Substitutions in a minibinder against a Lactobacillaceae eL8-family protein

A binder at this site had to cover leucines, a phenylalanine and glycine-bearing helical surfaces while accommodating the lysines and arginines among them. The target was the ribosomal protein eL8/eL30/eS12/Gadd45 domain-containing protein from Lactobacillaceae, and the binder had 81 residues. All structures were computed, so every binding effect is a prediction rather than a measurement.

Target sequence: MTIQPAQEKKILGLLGLAQRARQLTTGEELVVAGLSKKQITLVFLASDTGVNTQKKIKDKANFNHIPVVEIFTTQQLTQAIGQPRKVIGVNDPGFAKGMVSLMR

Starting binder, the initial working design: SVEQLPAYASPEDLESLLDSIENIPDEDFEDFAKIIKNFFKSGTKTYEAGLFSEEVFEQQVEYYEKLKKAIKKRREKIANQ

A model of the two together, with the target as the first chain:
Amino acid sequence: MTIQPAQEKKILGLLGLAQRARQLTTGEELVVAGLSKKQITLVFLASDTGVNTQKKIKDKANFNHIPVVEIFTTQQLTQAIGQPRKVIGVNDPGFAKGMVSLMR
Amino acid sequence: SVEQLPAYASPEDLESLLDSIENIPDEDFEDFAKIIKNFFKSGTKTYEAGLFSEEVFEQQVEYYEKLKKAIKKRREKIANQ
Repeated sequence: MTIQPAQEKKILGLLGLAQRARQLTTGEELVVAGLSKKQITLVFLASDTGVNTQKKIKDKANFNHIPVVEIFTTQQLTQAIGQPRKVIGVNDPGFAKGMVSLMR
Repeated sequence: SVEQLPAYASPEDLESLLDSIENIPDEDFEDFAKIIKNFFKSGTKTYEAGLFSEEVFEQQVEYYEKLKKAIKKRREKIANQ
């Protein structure tokens, strides 16, 4: 998957808007719980996340048929949402669709 | 700072939203337009809670007016296909 830098900026912009709209679930434990409850429509997993967390999140998301986006570092995600997070779930399907559409 | 307040959109956010309205696939447009509407409706609540100054709220209203015009144009373009 090759995404242009301009599109990456837009995706991160939408992620920041989703945070300000209170449409993100952040943190490993809350994201895992939210996936089980079908409250999450897209997952961002920092590209520099440790292999154990990576496997845990990807396995849980795949089981629930939720896409996982892994192209952004912790630093990029932190800048987008204003707090340090390696695992971010998008609750609102409209935000998720907007973000996915920019990845094409 | 104001950039941390609930439902605040910066000038950079406006530019990104305008660009996304023009470039999002036709089938995803209405879901995206809905999140824009809901975001700015939440801004009215932020203002009513006293968290936006008059100046900031007026800016948010102006941004939403620009976005509504862009949404209307894109919706008409899709309908004419």

The first candidate, L5E+A7D, changed two binder loop residues that lightly brushed target R20. Predicted binding was far weaker. No reliable complex emerged, leaving the cause and each substitution's share unresolved.

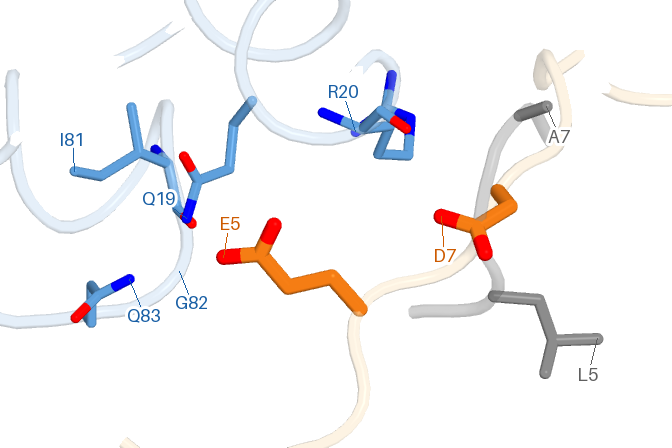
L5E+A7D overlaid on the earlier pose near target Q19, R20 and Q83, with old side chains gray, new ones orange and target residues blue. Dashes in these pictures mark polar contacts in a single prediction; only those that persist from model to model count as bonds in the text.

A7G alone removed the methyl group from the alanine that grazed target R20. It was far superior by the score and entered the working design. G7 still made only marginal contact, so the benefit may have come from backbone conformations that glycine adopts more readily.

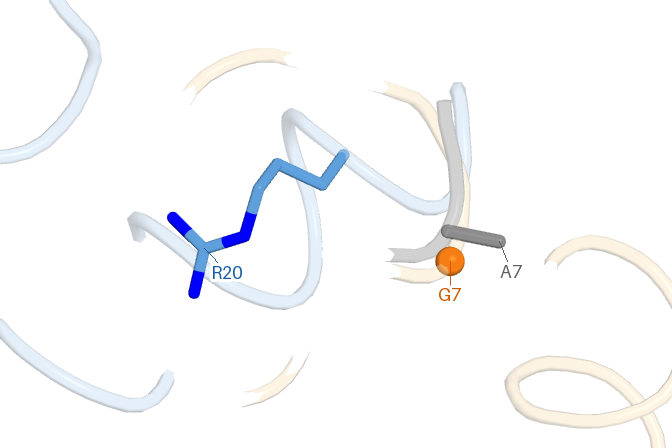
A7G beside target R20.

L5H+L17F altered binder L5, at the edge of target R20, and binder L17, which rested against target L17 from the first helix. The pair was expected to hurt greatly. Its pose was uncertain; a rigid ring may have fitted poorly at position 17, but either substitution could have been responsible.

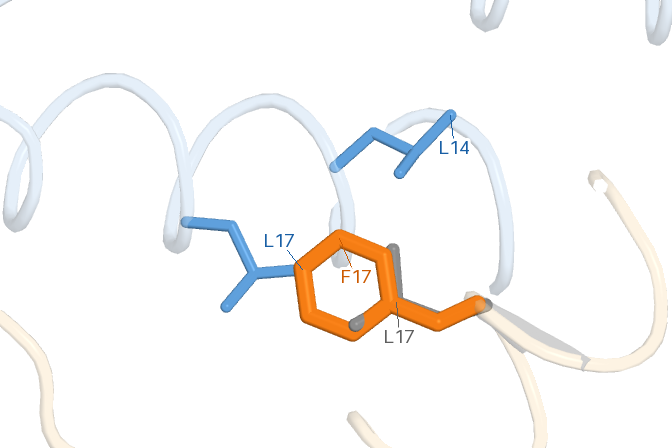
L17F overlaid on the earlier pose, with target L14 and L17.

D13W+D31K replaced two binder acids. D13, in the first helix, touched target L17 and formed a salt bridge with target R20, while D31, in the second, paired with target K97. Predicted binding fell sharply. In an altered pose, W13 contacted target G16, L17, R20 and A80 and hydrogen-bonded to the target G13 backbone, and K31 paired with target D92. These contacts apparently could not replace the original salt bridges.

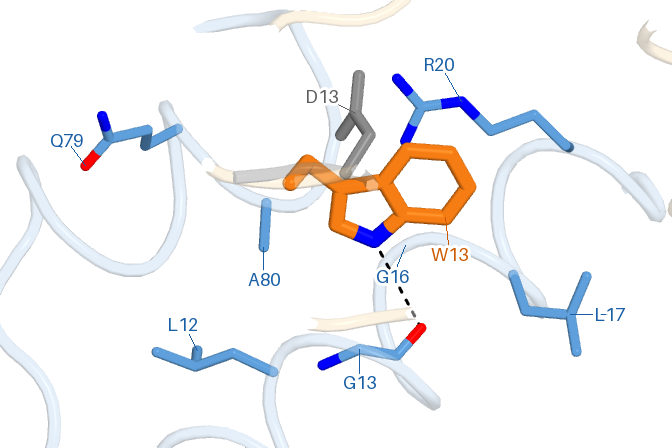
D13W with the old binder overlaid on the new pose, near target G13, G16, L17, R20 and A80.

L17W enlarged the binder leucine lying against target L17. The candidate was far inferior by the score. It could not be placed reliably, suggesting that this position had too little room for a large aromatic ring.

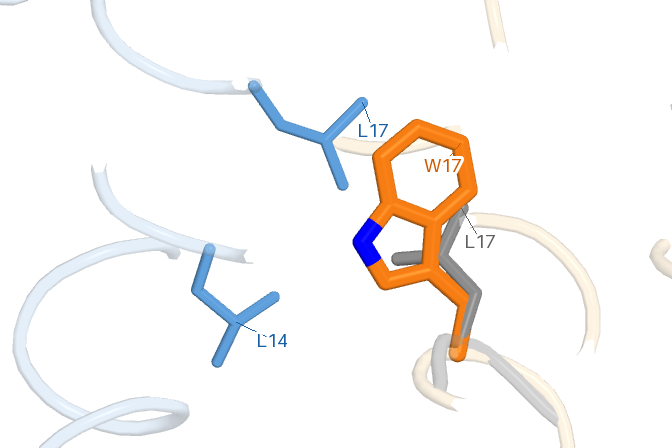
L17W overlaid on the earlier pose, with target L14 and L17.

V61E introduced a charge in the binder's third helix, at a position without persistent target contact. Predicted binding was weaker. E61 also made no lasting contact, so the interface offered no explanation, although an effect on the binder's own fold was possible.

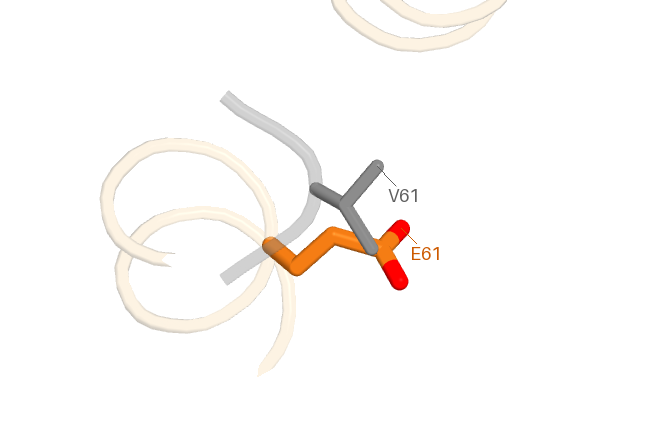
V61E, with no target residue near enough to draw.

D19E lengthened a first-helix acid that formed a salt bridge with target K10. This was expected to hurt, and D19 stayed. E19 kept the bridge, hydrogen-bonded to target Q7 and lay against target K10 and L102, so the contacts did not explain the decline.

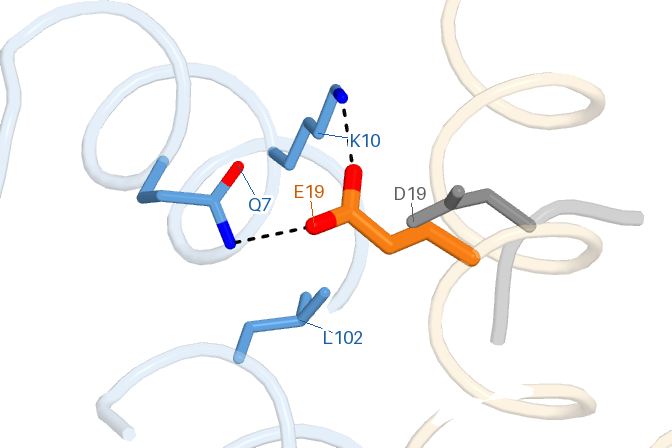
D19E with target Q7, K10 and L102.

D13P+L17M changed two binder residues that touched target L17, including the acid paired with target R20. The result was far inferior by the score. The binder shifted, with P13 against target R22 and M17 against target L17 and A21. Loss of the salt bridge, as in the D13W candidate, was a plausible cause, though neither substitution was tested alone.

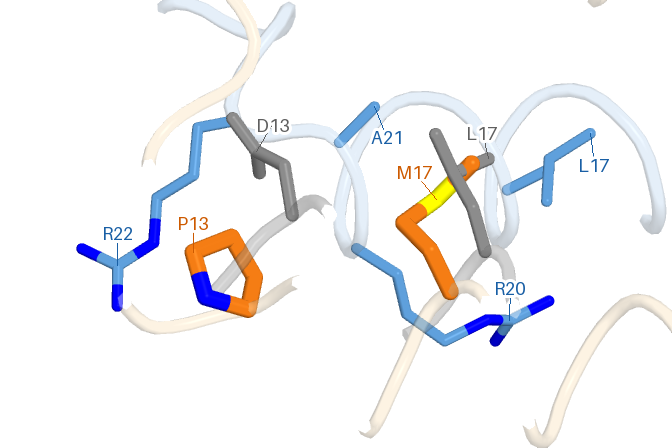
D13P+L17M with the old binder overlaid on the new pose, near target L17, R20, A21 and R22.

A9W+D28E involved a loop alanine that skimmed target L17 and a second-helix acid that lay against target K97 and paired with its charge. Predicted binding was much weaker, and no dependable pose was found. The bulky tryptophan was the more drastic change, but this candidate could not separate the two.

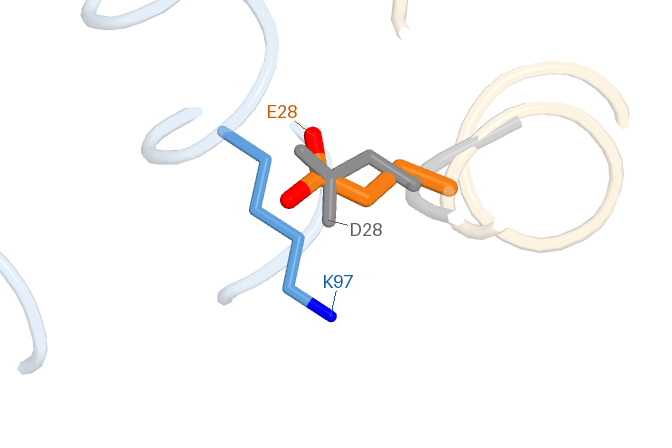
D28E beside target K97.

L5Y put an aromatic ring at the loop position that just reached target R20. It was expected to hurt considerably. Y5 remained peripheral, while binder S16 gained a hydrogen bond to the target K10 backbone, and binder S16 and L17 both met target L14. These added contacts left the loss unexplained.

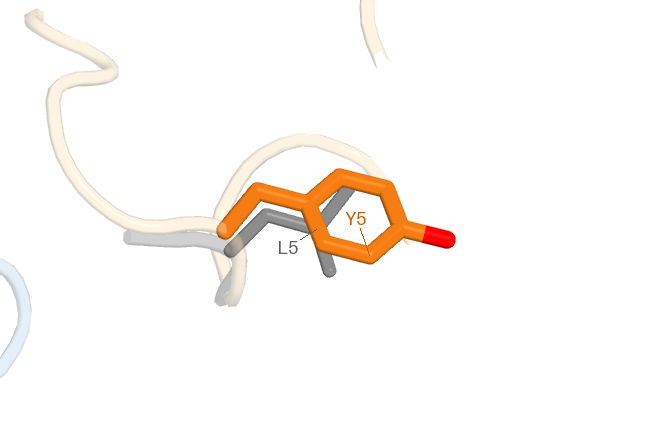
L5Y, with no target residue close enough to show.

Y8E replaced the loop tyrosine that made a backbone hydrogen bond to target R20. Predicted binding was far weaker, with no trustworthy pose. Although glutamate could complement arginine, the tyrosine ring may have been needed to hold the loop in shape.

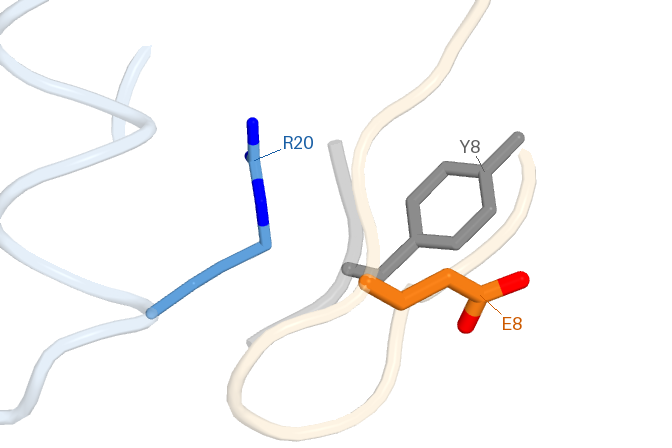
Y8E beside target R20.

I35A shortened a second-helix residue lying over target G94 and F95. Predicted binding became far stronger, and the substitution joined A7G in the working design. A35 kept both contacts, while binder D31 gained packing against target K97 and binder F39 against target F95. A smaller side chain probably let the helix settle closer over the glycine.

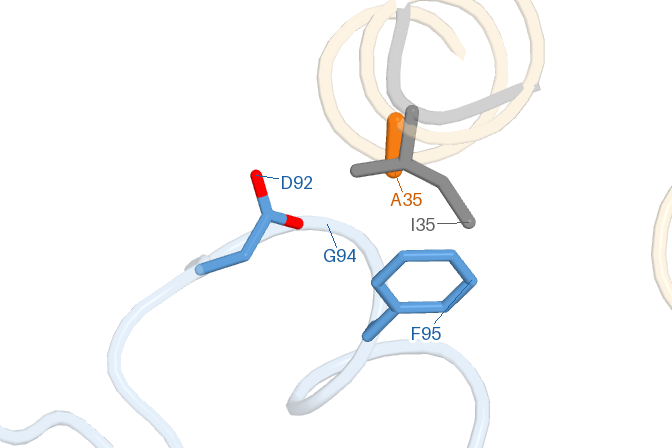
I35A with target D92, G94 and F95.

E3Y+E12W replaced a loop acid that grazed target R20 and a first-helix acid that grazed target K9. The score was about the same, and neither was retained. Y3 stayed marginal, whereas W12 spread over target K9, K10 and G13, apparently without net benefit.

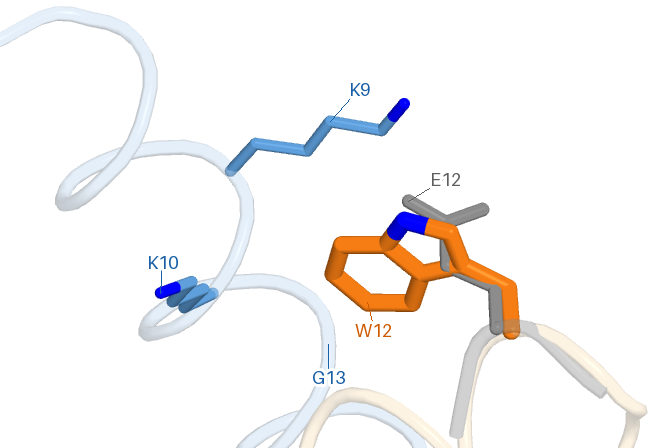
E12W with target K9, K10 and G13.

S16L+S20V changed two first-helix serines, the former in faint contact with target K10 and the latter with target L14 and L102. The pair was expected to help and was carried forward. L16 nestled against target K10, G13 and L14, and V20 against target L102. Better coverage of this nonpolar surface was the likely reason, with neither substitution separately credited.

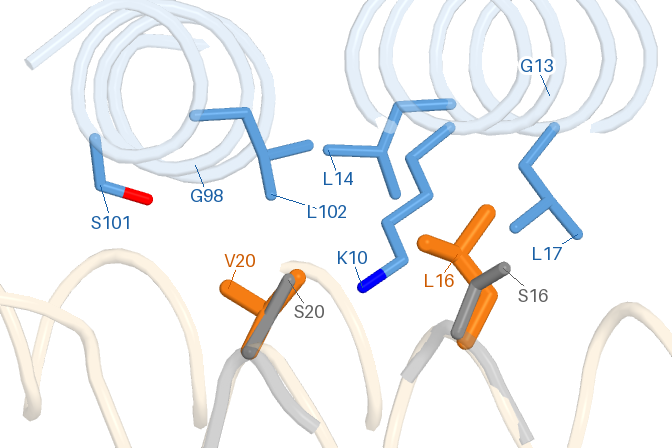
S16L+S20V with target K10, G13, L14 and L102.

A35S added a hydroxyl to the binder alanine over target G94 and F95. Predicted binding was essentially unchanged, so alanine remained. S35 kept those contacts and hydrogen-bonded to target D92 and the target F95 backbone, while binder F32 also reached F95. Serine was presumably small enough to fit, with its new bonds perhaps only repaying the cost of shedding water.

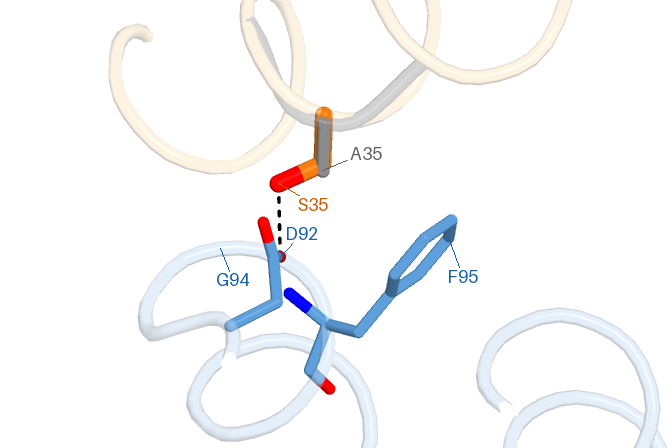
A35S with target D92, G94 and F95.

D19E was tried again in the updated working design, where D19 still paired with target K10. This time it was neutral by the score and was not adopted. E19 kept the bridge and leaned on K10, while binder F32 lost contact with target L14. The effect of the longer acid seemed to depend on the surrounding sequence.

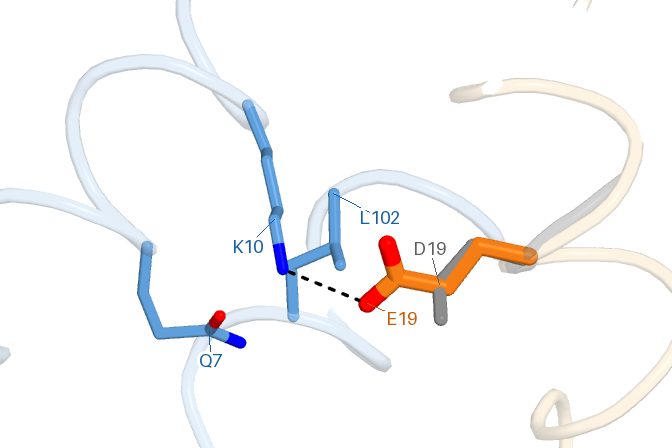
D19E with target Q7, K10 and L102.

D19E+D28E lengthened the acids paired with target K10 and K97, respectively. The combination was expected neither to help nor to hurt, and the working design stood. E19 retained its bridge, while E28 still touched K97 but paired with target R104, perhaps an even exchange. This tolerance pointed to A9W as the source of the earlier A9W+D28E loss, although the backgrounds differed.

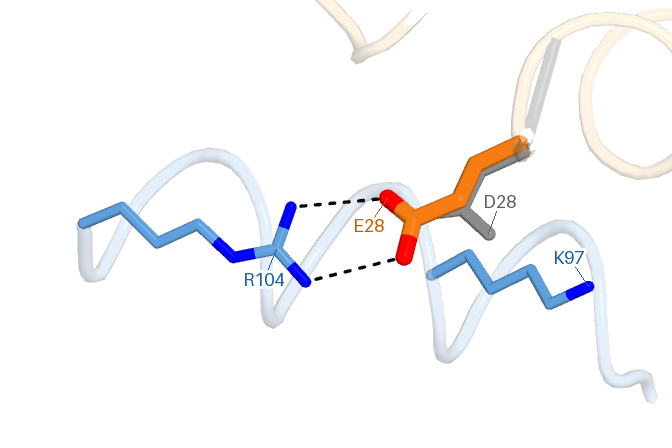
D28E with target K97 and R104.

The highest-ranked design in the series carried A7G+S16L+S20V+I35A. Its interface was modelled with confidence, and its predicted binding was far stronger than that of the start.

Final binder sequence: SVEQLPGYASPEDLELLLDVIENIPDEDFEDFAKAIKNFFKSGTKTYEAGLFSEEVFEQQVEYYEKLKKAIKKRREKIANQ

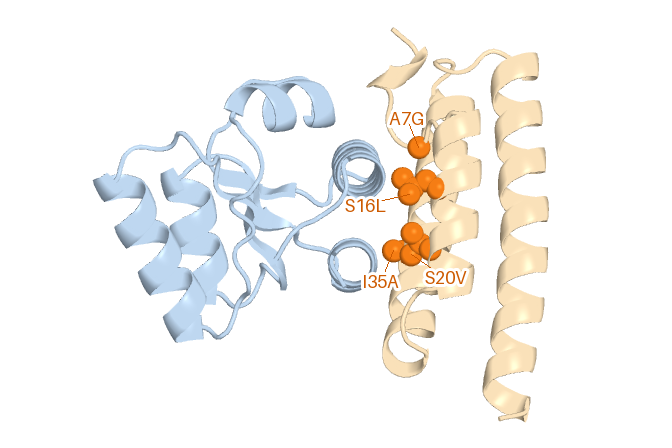
The final complex, with the target pale blue, the binder pale orange and side chains differing from the start as orange spheres.

Overall, the predictions favored a closely fitted nonpolar center bordered by acids. On the binder's first helix, aliphatic L16, L17 and V20 together covered target G13, L14, L17 and L102. On the second, aromatic F32 met target L14 and G98, and F39 met target L17, R20, A21 and F95, though neither was varied. Between them, position 35 favored a small side chain, alanine or serine, over target G94. Binder D13 paired with target R20, D19 with target K10, and D28 and D31 with target K97; the longer acids tried at positions 19 and 28 offered no advantage.

In the binder loop, the predictions favored keeping L5 and Y8 and placing glycine at position 7, with G7 and Y8 both making backbone hydrogen bonds to target R20 in the final model. They disfavored candidates carrying acids at binder position 5, 7, 8 or 61, large rings at position 5, 9 or 17, or replacements for D13 and D31, although several of these were tested only in pairs. Additional contacts alone were a poor guide to stronger predicted binding.